The site on this tail protein from a viral metagenome is made mostly of strands, with greasy side chains lying close to charged and polar ones. The chemical problem for a nanobody is to cover the former without leaving the latter buried and unpaired.

Target sequence: MADFRTIVNVAALAAFSDAGAEVVFGFEADSQLIINQSTIDVEISWDGQNVHKVLRPNEPDVATSWDHHKRTRVYVRRGAVPPGVANVEIIAATK

Starting nanobody: QVQLVESGGGSVQAGGSLRLSCAASGSTSGIDLMGWYRQAPGKQRELVAAIASNGLSAYADFVKGRFTISRDNAKNTVYLQMNSLKPEDTAVYYCKASRKDEEDPYDSIDYWGQGTQVTVSS

Co-folded model of the target and the binder:
Amino acid sequence: MADFRTIVNVAALAAFSDAGAEVVFGFEADSQLIINQSTIDVEISWDGQNVHKVLRPNEPDVATSWDHHKRTRVYVRRGAVPPGVANVEIIAATK
Amino acid sequence: QVQLVESGGGSVQAGGSLRLSCAASGSTSGIDLMGWYRQAPGKQRELVAAIASNGLSAYADFVKGRFTISRDNAKNTVYLQMNSLKPEDTAVYYCKASRKDEEDPYDSIDYWGQGTQVTVSS
């Protein structure tokens, strides 16, 4: 079983192309859990080009226990300018 | 078409424990994420914990170490074991369940329970 977990501060990440916005798991993940622990909207992309999900403050996380497109990475960026640190926790696994 | 029923809330002294349960019924096929949120009067609703069908789980920073989320897939039920409760944990706790949107696999369809009150007195 492969397992990945990190915390990303998106406060300085305005674009998916910014350094630190690309989060590479190191394996093909079967499931992901992403938690917006900040006070701003956070934007999620699986291709680095399109916004696929917007996570509202302290609200929804995204879990994909299965889909047709296994993922090796995810991109995150701020959806607004935060007052300070804007942490997002990213978890991926092969279960 | 999914109904969520929370239970296990109540009043407890600081330092005590409660165990919340949330049972999903109806068209529950495809639910892949369940979780707990809470809302205190005058505050925004906030994530407490979430758990995927494969057991992968995560917690908000403020509750790590005190609460444990678990899931019984056969019963479509999620639990929140809350230990070392503090007065600031007083809130209405809501269960949430999510499934993929069949028309847009990048989106989810969310269902919410009506909430259960947790009151922690000092």

All structures and binding outcomes here are predictions from modeled interfaces, not measurements. Numbering runs sequentially along each chain rather than by an antibody scheme. Each variant is built on the running best, initially the starting nanobody, and edited residues always belong to the binder.

In the model, Asn54Glu appears to be neutral for binding. This CDR2 asparagine hydrogen-bonds to target Ser31, whereas glutamate only grazes target Asp30, Ser31 and Lys95. The bond seems dispensable, and the edit is not kept.

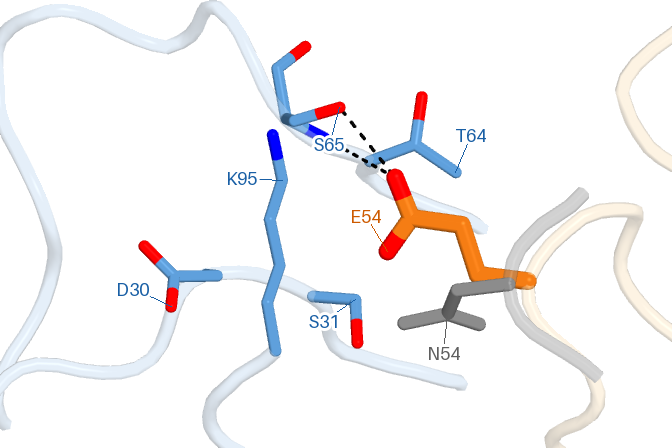
Asn54Glu near target Asp30, Ser31 and Lys95, with the old side chain gray, the new one orange and target residues blue. Throughout, dashed lines are the polar contacts of just the one model drawn; the discussion ignores those that don't recur across predictions.

Following Ser108Asn, the target is predicted to be bound about as well as by the running best. This CDR3 position trades a hydrogen bond to target Lys53 for one to target Asp61, and binder Asp32 gains one to target Thr64. The exchange looks even, and serine stays.

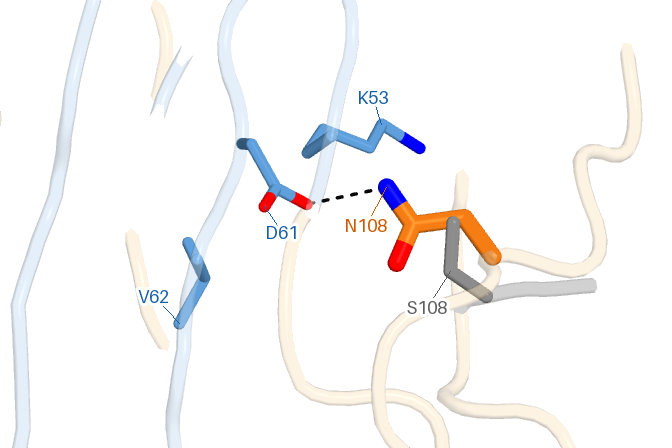
Ser108Asn with target Lys53, Asp61 and Val62.

The Tyr106Asn + Ser108Asn variant is expected to roughly keep the affinity of the running best. In CDR3, Tyr106 lies against target Trp46 and His52, and the smaller asparagine keeps only His52. Asn108 again bonds to target Asp61, while binder Lys100 gains a salt bridge to that residue, which may offset the lost aromatic contact. Neither edit is kept.

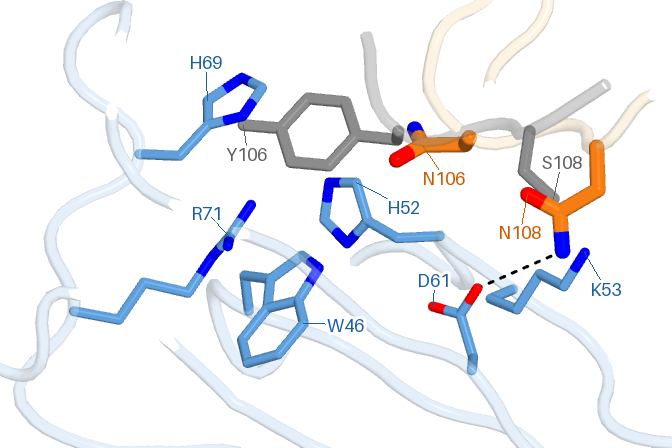
Tyr106Asn + Ser108Asn with target Trp46, His52, Lys53 and Asp61.

With Leu56Arg + Tyr106Phe, predicted binding is greatly diminished. CDR2 Leu56 had rested on target Ile91 and Ala93, a nonpolar patch unlikely to welcome a charge, while position 106 loses only a hydroxyl. No reliable pose emerges, and this pair alone cannot apportion the blame.

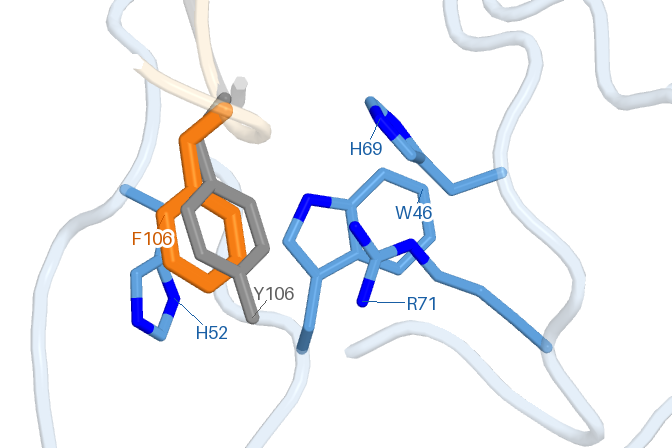
Tyr106Phe with target Trp46, His52, His69 and Arg71.

Tyr59Phe + Tyr106Ile seems to hurt computed binding. CDR2 position 59 loses its backbone hydrogen bond to target Gln37, and Ile106 swaps packing on target Trp46 and His52 for a backbone bond to Lys53. Either loss could matter, and both tyrosines remain.

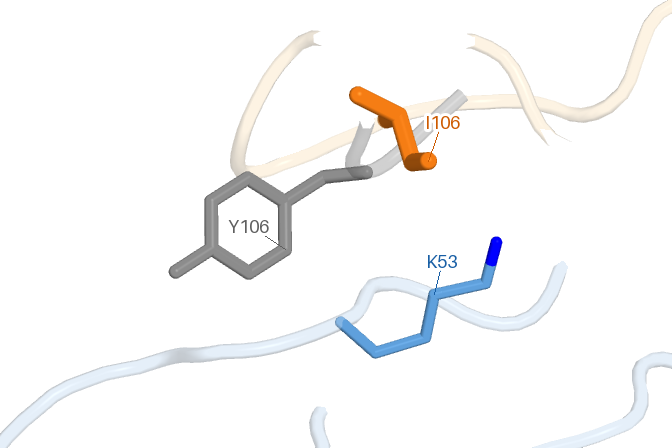
Tyr106Ile beside target Lys53, with the old binder laid onto the new pose.

If Leu33Tyr + Ser108Leu is introduced, the predicted verdict is severe impairment. CDR1 Leu33 had touched target Ala63, and Ser108 had bonded to target Lys53. A larger ring may crowd the first spot, and leucine's side chain cannot hydrogen-bond at the second, but the model finds no trustworthy pose to check either idea against.

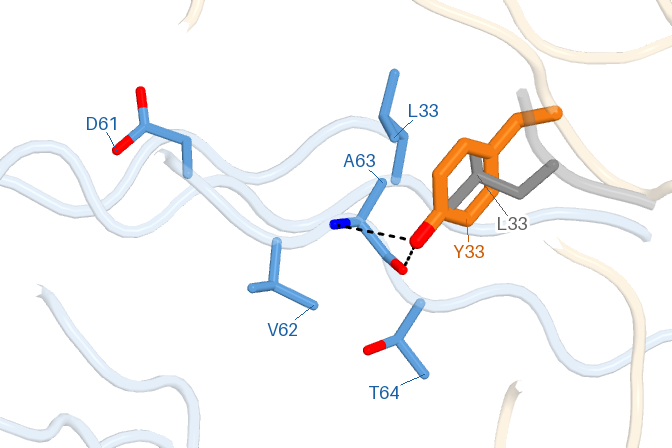
Leu33Tyr with target Asp61, Val62, Ala63 and Thr64.

According to the model, Ala50Thr + Asn54Val appears to boost binding. CDR2 Ala50 scarcely reached the target, whereas threonine meets target Pro60. Val54 replaces the hydrogen bond to target Ser31 with packing against Ser31 and Thr64. Binder Asp32 and Ala52 also settle onto target Val62, and binder Lys100 pairs with target Asp61. Closer packing probably explains the gain, and both edits enter the running best.

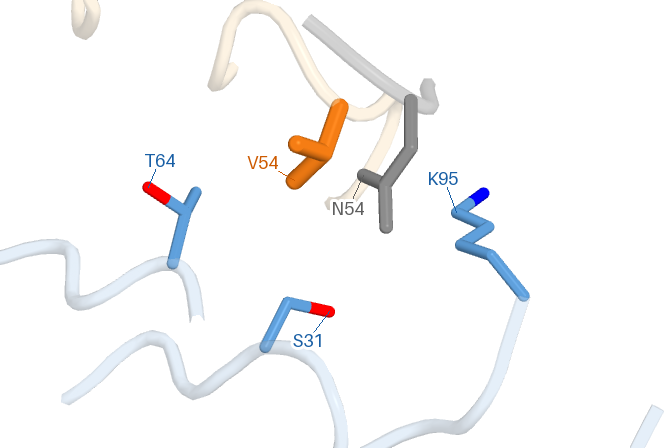
Asn54Val with target Ser31, Thr64 and Lys95.

After Ser57Pro, the target is expected to be bound worse than by the running best. The backbone hydrogen bond from this CDR2 position to target Arg5 disappears, and neighboring binder Leu56 loses target Ser31 and Gln32. Proline lacks an amide hydrogen and restricts the backbone, either of which could disturb this stretch.

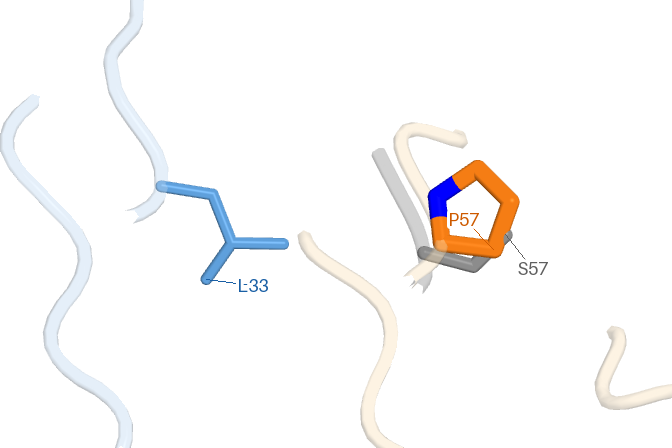
Ser57Pro beside target Leu33.

The Ala58Val variant is predicted to lose affinity. Alanine in CDR2 touches target Ile35, and valine adds target Leu33 and Ile91. However, binder Ala52 loses target Val62, binder Leu56 loses target Gln32, and the salt bridge from binder Lys100 breaks. The extra bulk seems to prop the surfaces apart, so alanine stays.

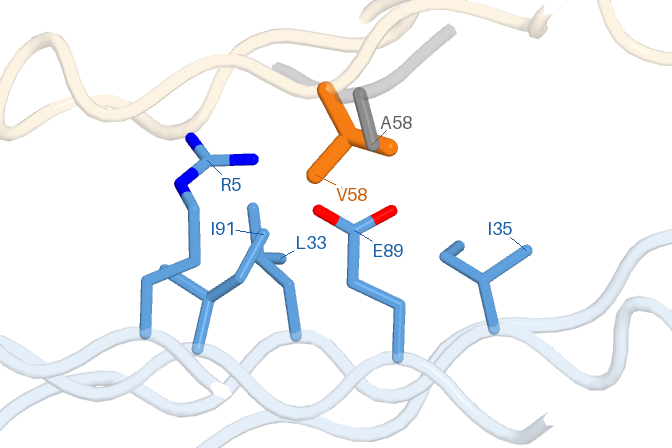
Ala58Val with target Leu33, Ile35 and Ile91.

For Leu33Val + Ser57Thr, modeled binding is diminished. Binder Leu33 now spans target Pro60 and Val62, but the shorter valine reaches only Val62. Thr57 retains the backbone bond to target Arg5. The pose shifts, and binder framework residues Tyr37 and Leu47 lose contacts with target Asn58. The shorter reach at 33 is a plausible cause, though it is not isolated.

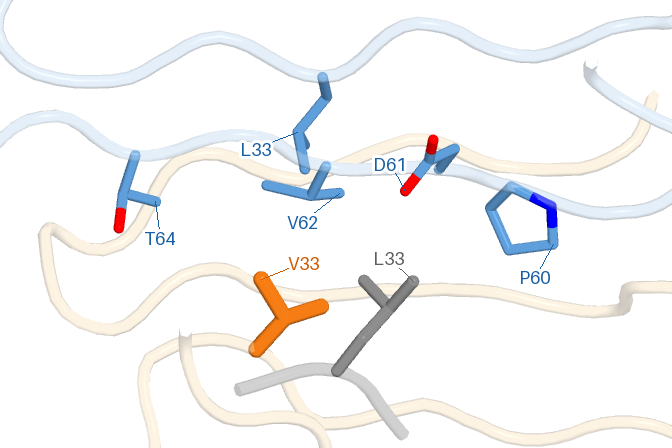
Leu33Val with target Pro60, Asp61 and Val62.

Val54Asp + Tyr59Ala seems about neutral for predicted binding. Aspartate gives up packing on target Thr64 but hydrogen-bonds to target Ser31 and forms a salt bridge with Lys95. Tyr59 was only brushing target Gln37 and Glu89, and alanine makes no lasting contact. Gains and losses may cancel, and the running best is unchanged.

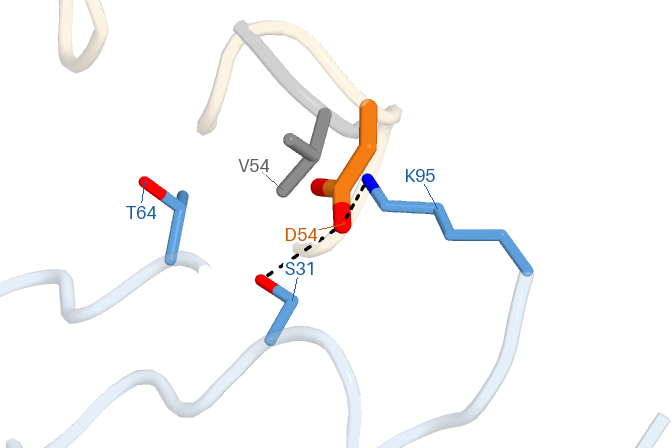
Val54Asp with target Ser31, Thr64 and Lys95.

If Tyr106Leu + Asp107Gln is introduced, the computed verdict is essentially no change. Leucine reproduces tyrosine's packing on target His52 and its backbone bond to Lys53, so the ring seems optional here. CDR3 position 107 only skims target Lys53, with or without its charge. Neither edit is carried forward.

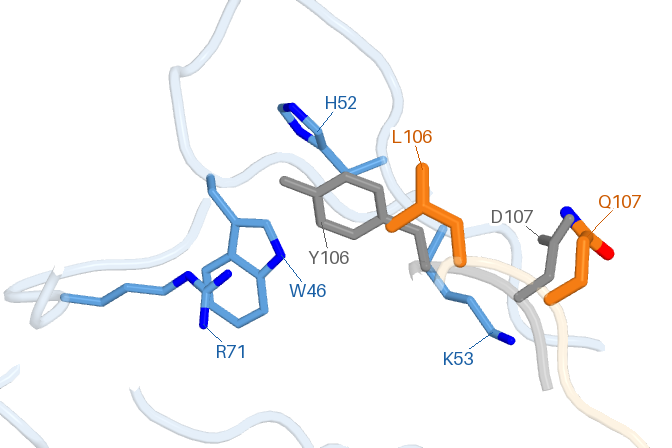
Tyr106Leu + Asp107Gln with target Trp46, His52 and Lys53.

In the model, Leu56Arg appears to compromise binding severely. Leucine nestles among target Ser31, Gln32, Leu33 and Ile91, and with arginine no credible pose is found. A long, charged side chain apparently does not suit this spot, and this edit could by itself account for the earlier result with Tyr106Phe.

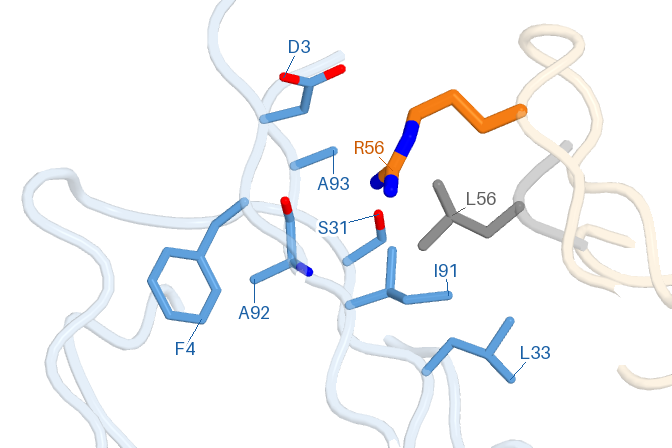
Leu56Arg with target Ser31, Leu33, Ile91 and Ala93.

Following Ser108Asn, the target is predicted to be bound better than by the running best. In this background serine only grazes target Lys53 and Glu59, so asparagine's hydrogen bond to target Asp61 comes without sacrificing another. That may be why the same edit was neutral earlier. Asn108 joins the running best.

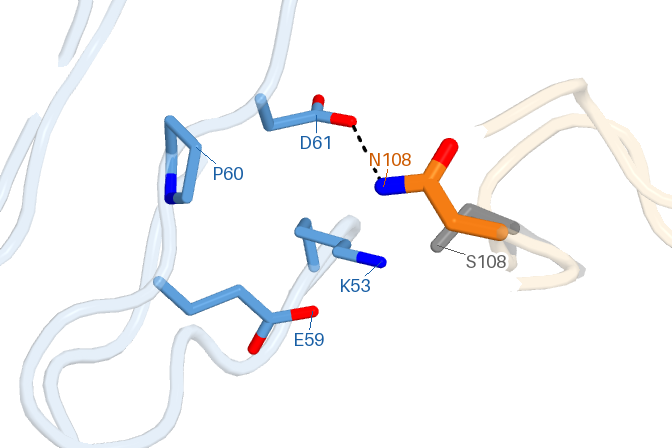
Ser108Asn with target Lys53, Glu59, Pro60 and Asp61.

The Leu56Asp variant is expected to lose much affinity. Of leucine's target partners, aspartate keeps Ile91 but drops Ser31, Gln32 and Leu33, and binder Tyr37 loses its bond to the backbone of target Asn58. Since both charges fare badly, the likely cost is burying a charge where leucine fitted.

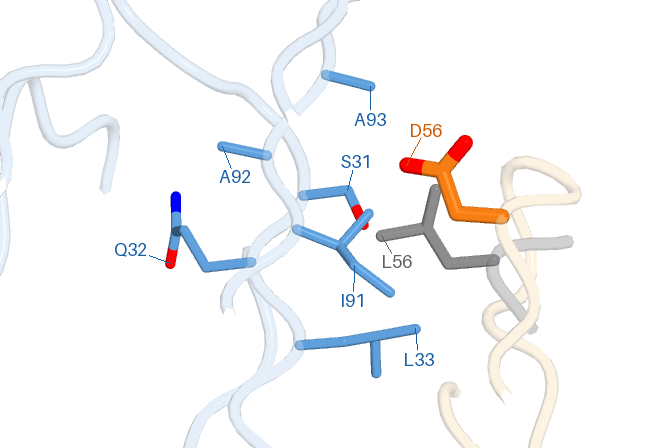
Leu56Asp with target Ser31, Gln32, Leu33 and Ile91.

With Ser57Phe + Ala58Gly, predicted binding is enhanced. Phe57 keeps the backbone bond to target Arg5. Glycine gives up alanine's packing on target Ile35, which binder Thr50 now takes over. Removing the methyl may let CDR2 sit closer, consistent with the valine result, but the two edits cannot be credited separately. Both go into the running best.

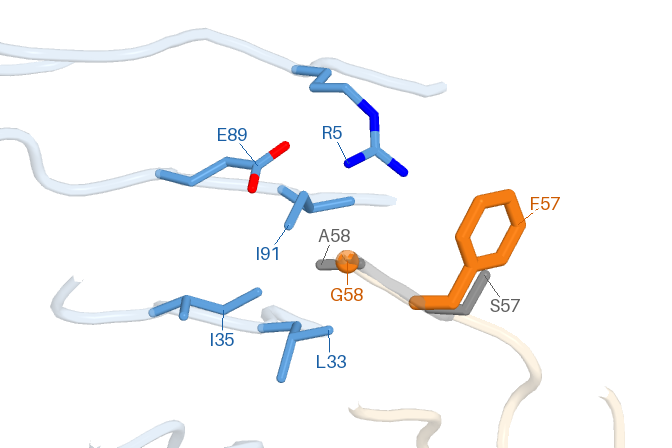
Ser57Phe + Ala58Gly with target Arg5, Leu33, Ile35 and Ile91.

Leu56Tyr + Phe57Thr seems to hurt modeled binding badly. No dependable pose remains to show leucine's former packing around target Leu33 and Ile91, or the backbone bond to target Arg5. Tyrosine may be too large for the space, although the edit at 57 could contribute.

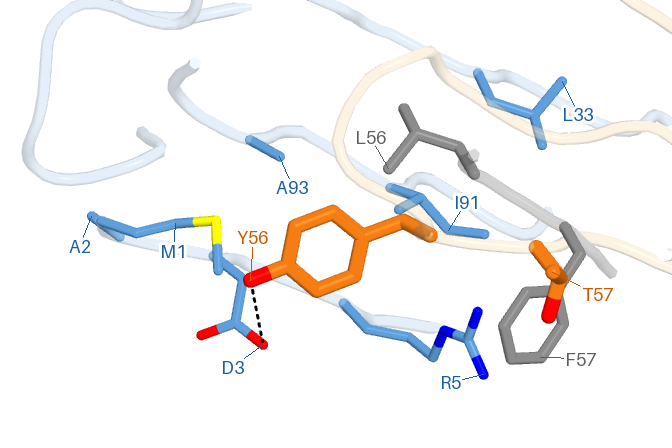
Leu56Tyr + Phe57Thr with target Arg5, Leu33, Ile91 and Ala93.

If Gly58Leu + Lys100His is introduced, the predicted verdict is heavy impairment. Leucine presses on target Leu33, Ile35 and Ile91, which glycine at most grazed. In CDR3, histidine rests on target Trp66, giving up lysine's salt bridge to Asp61 and hydrogen bond to the Val62 backbone. The pose moves, and the framework's bonds to target Asn58 are lost. Crowding and the missing charge pair may both contribute.

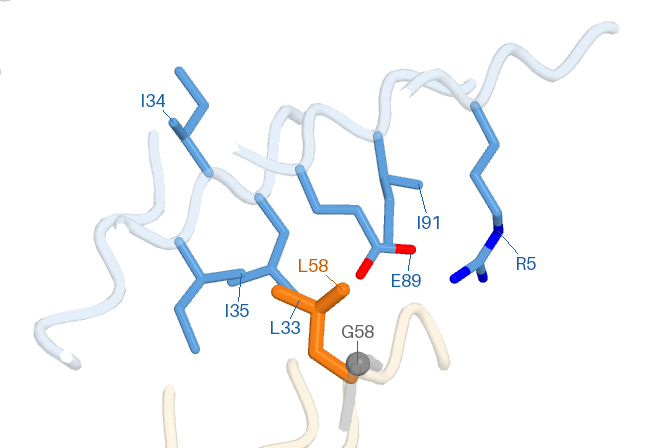
Gly58Leu with target Leu33, Ile35, Glu89 and Ile91.

The best design overall carries Ala50Thr + Asn54Val + Ser57Phe + Ala58Gly + Ser108Asn. It is predicted to bind far better than the start, with a confidently modeled interface.

Final nanobody: QVQLVESGGGSVQAGGSLRLSCAASGSTSGIDLMGWYRQAPGKQRELVATIASVGLFGYADFVKGRFTISRDNAKNTVYLQMNSLKPEDTAVYYCKASRKDEEDPYDNIDYWGQGTQVTVSS

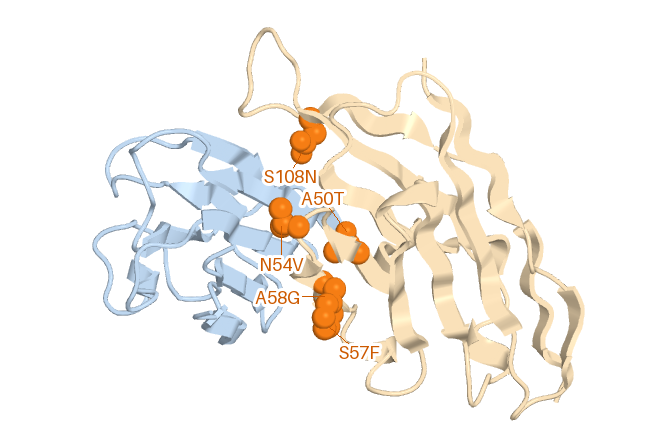
The final complex, with the target pale blue, the binder pale orange and side chains that differ from the start as orange spheres.

The predictions favor a close CDR2 fit over target Leu33, Ile35 and Ile91. Binder position 56 wants leucine, and 58 a very small residue. Position 57 does best with a backbone able to bond to target Arg5, and phenylalanine there is favored together with Gly58. Thr50, introduced with Val54, covers target Ile35 and Pro60.

Around target Pro60 to Val62, the favored arrangement has binder Leu33 and Ala52 supplying nonpolar packing, while Lys100 and Asn108 give target Asp61 a charged and a polar partner. Binder Tyr37 and Leu47 hold target Asn58. Positions 54, 106 and 107 appear more tolerant. The predictions argue against charge at 56, proline at 57 and bulk at 58, and, less certainly because they came in pairs, against tyrosine at 56, resizing Leu33 or replacing Lys100.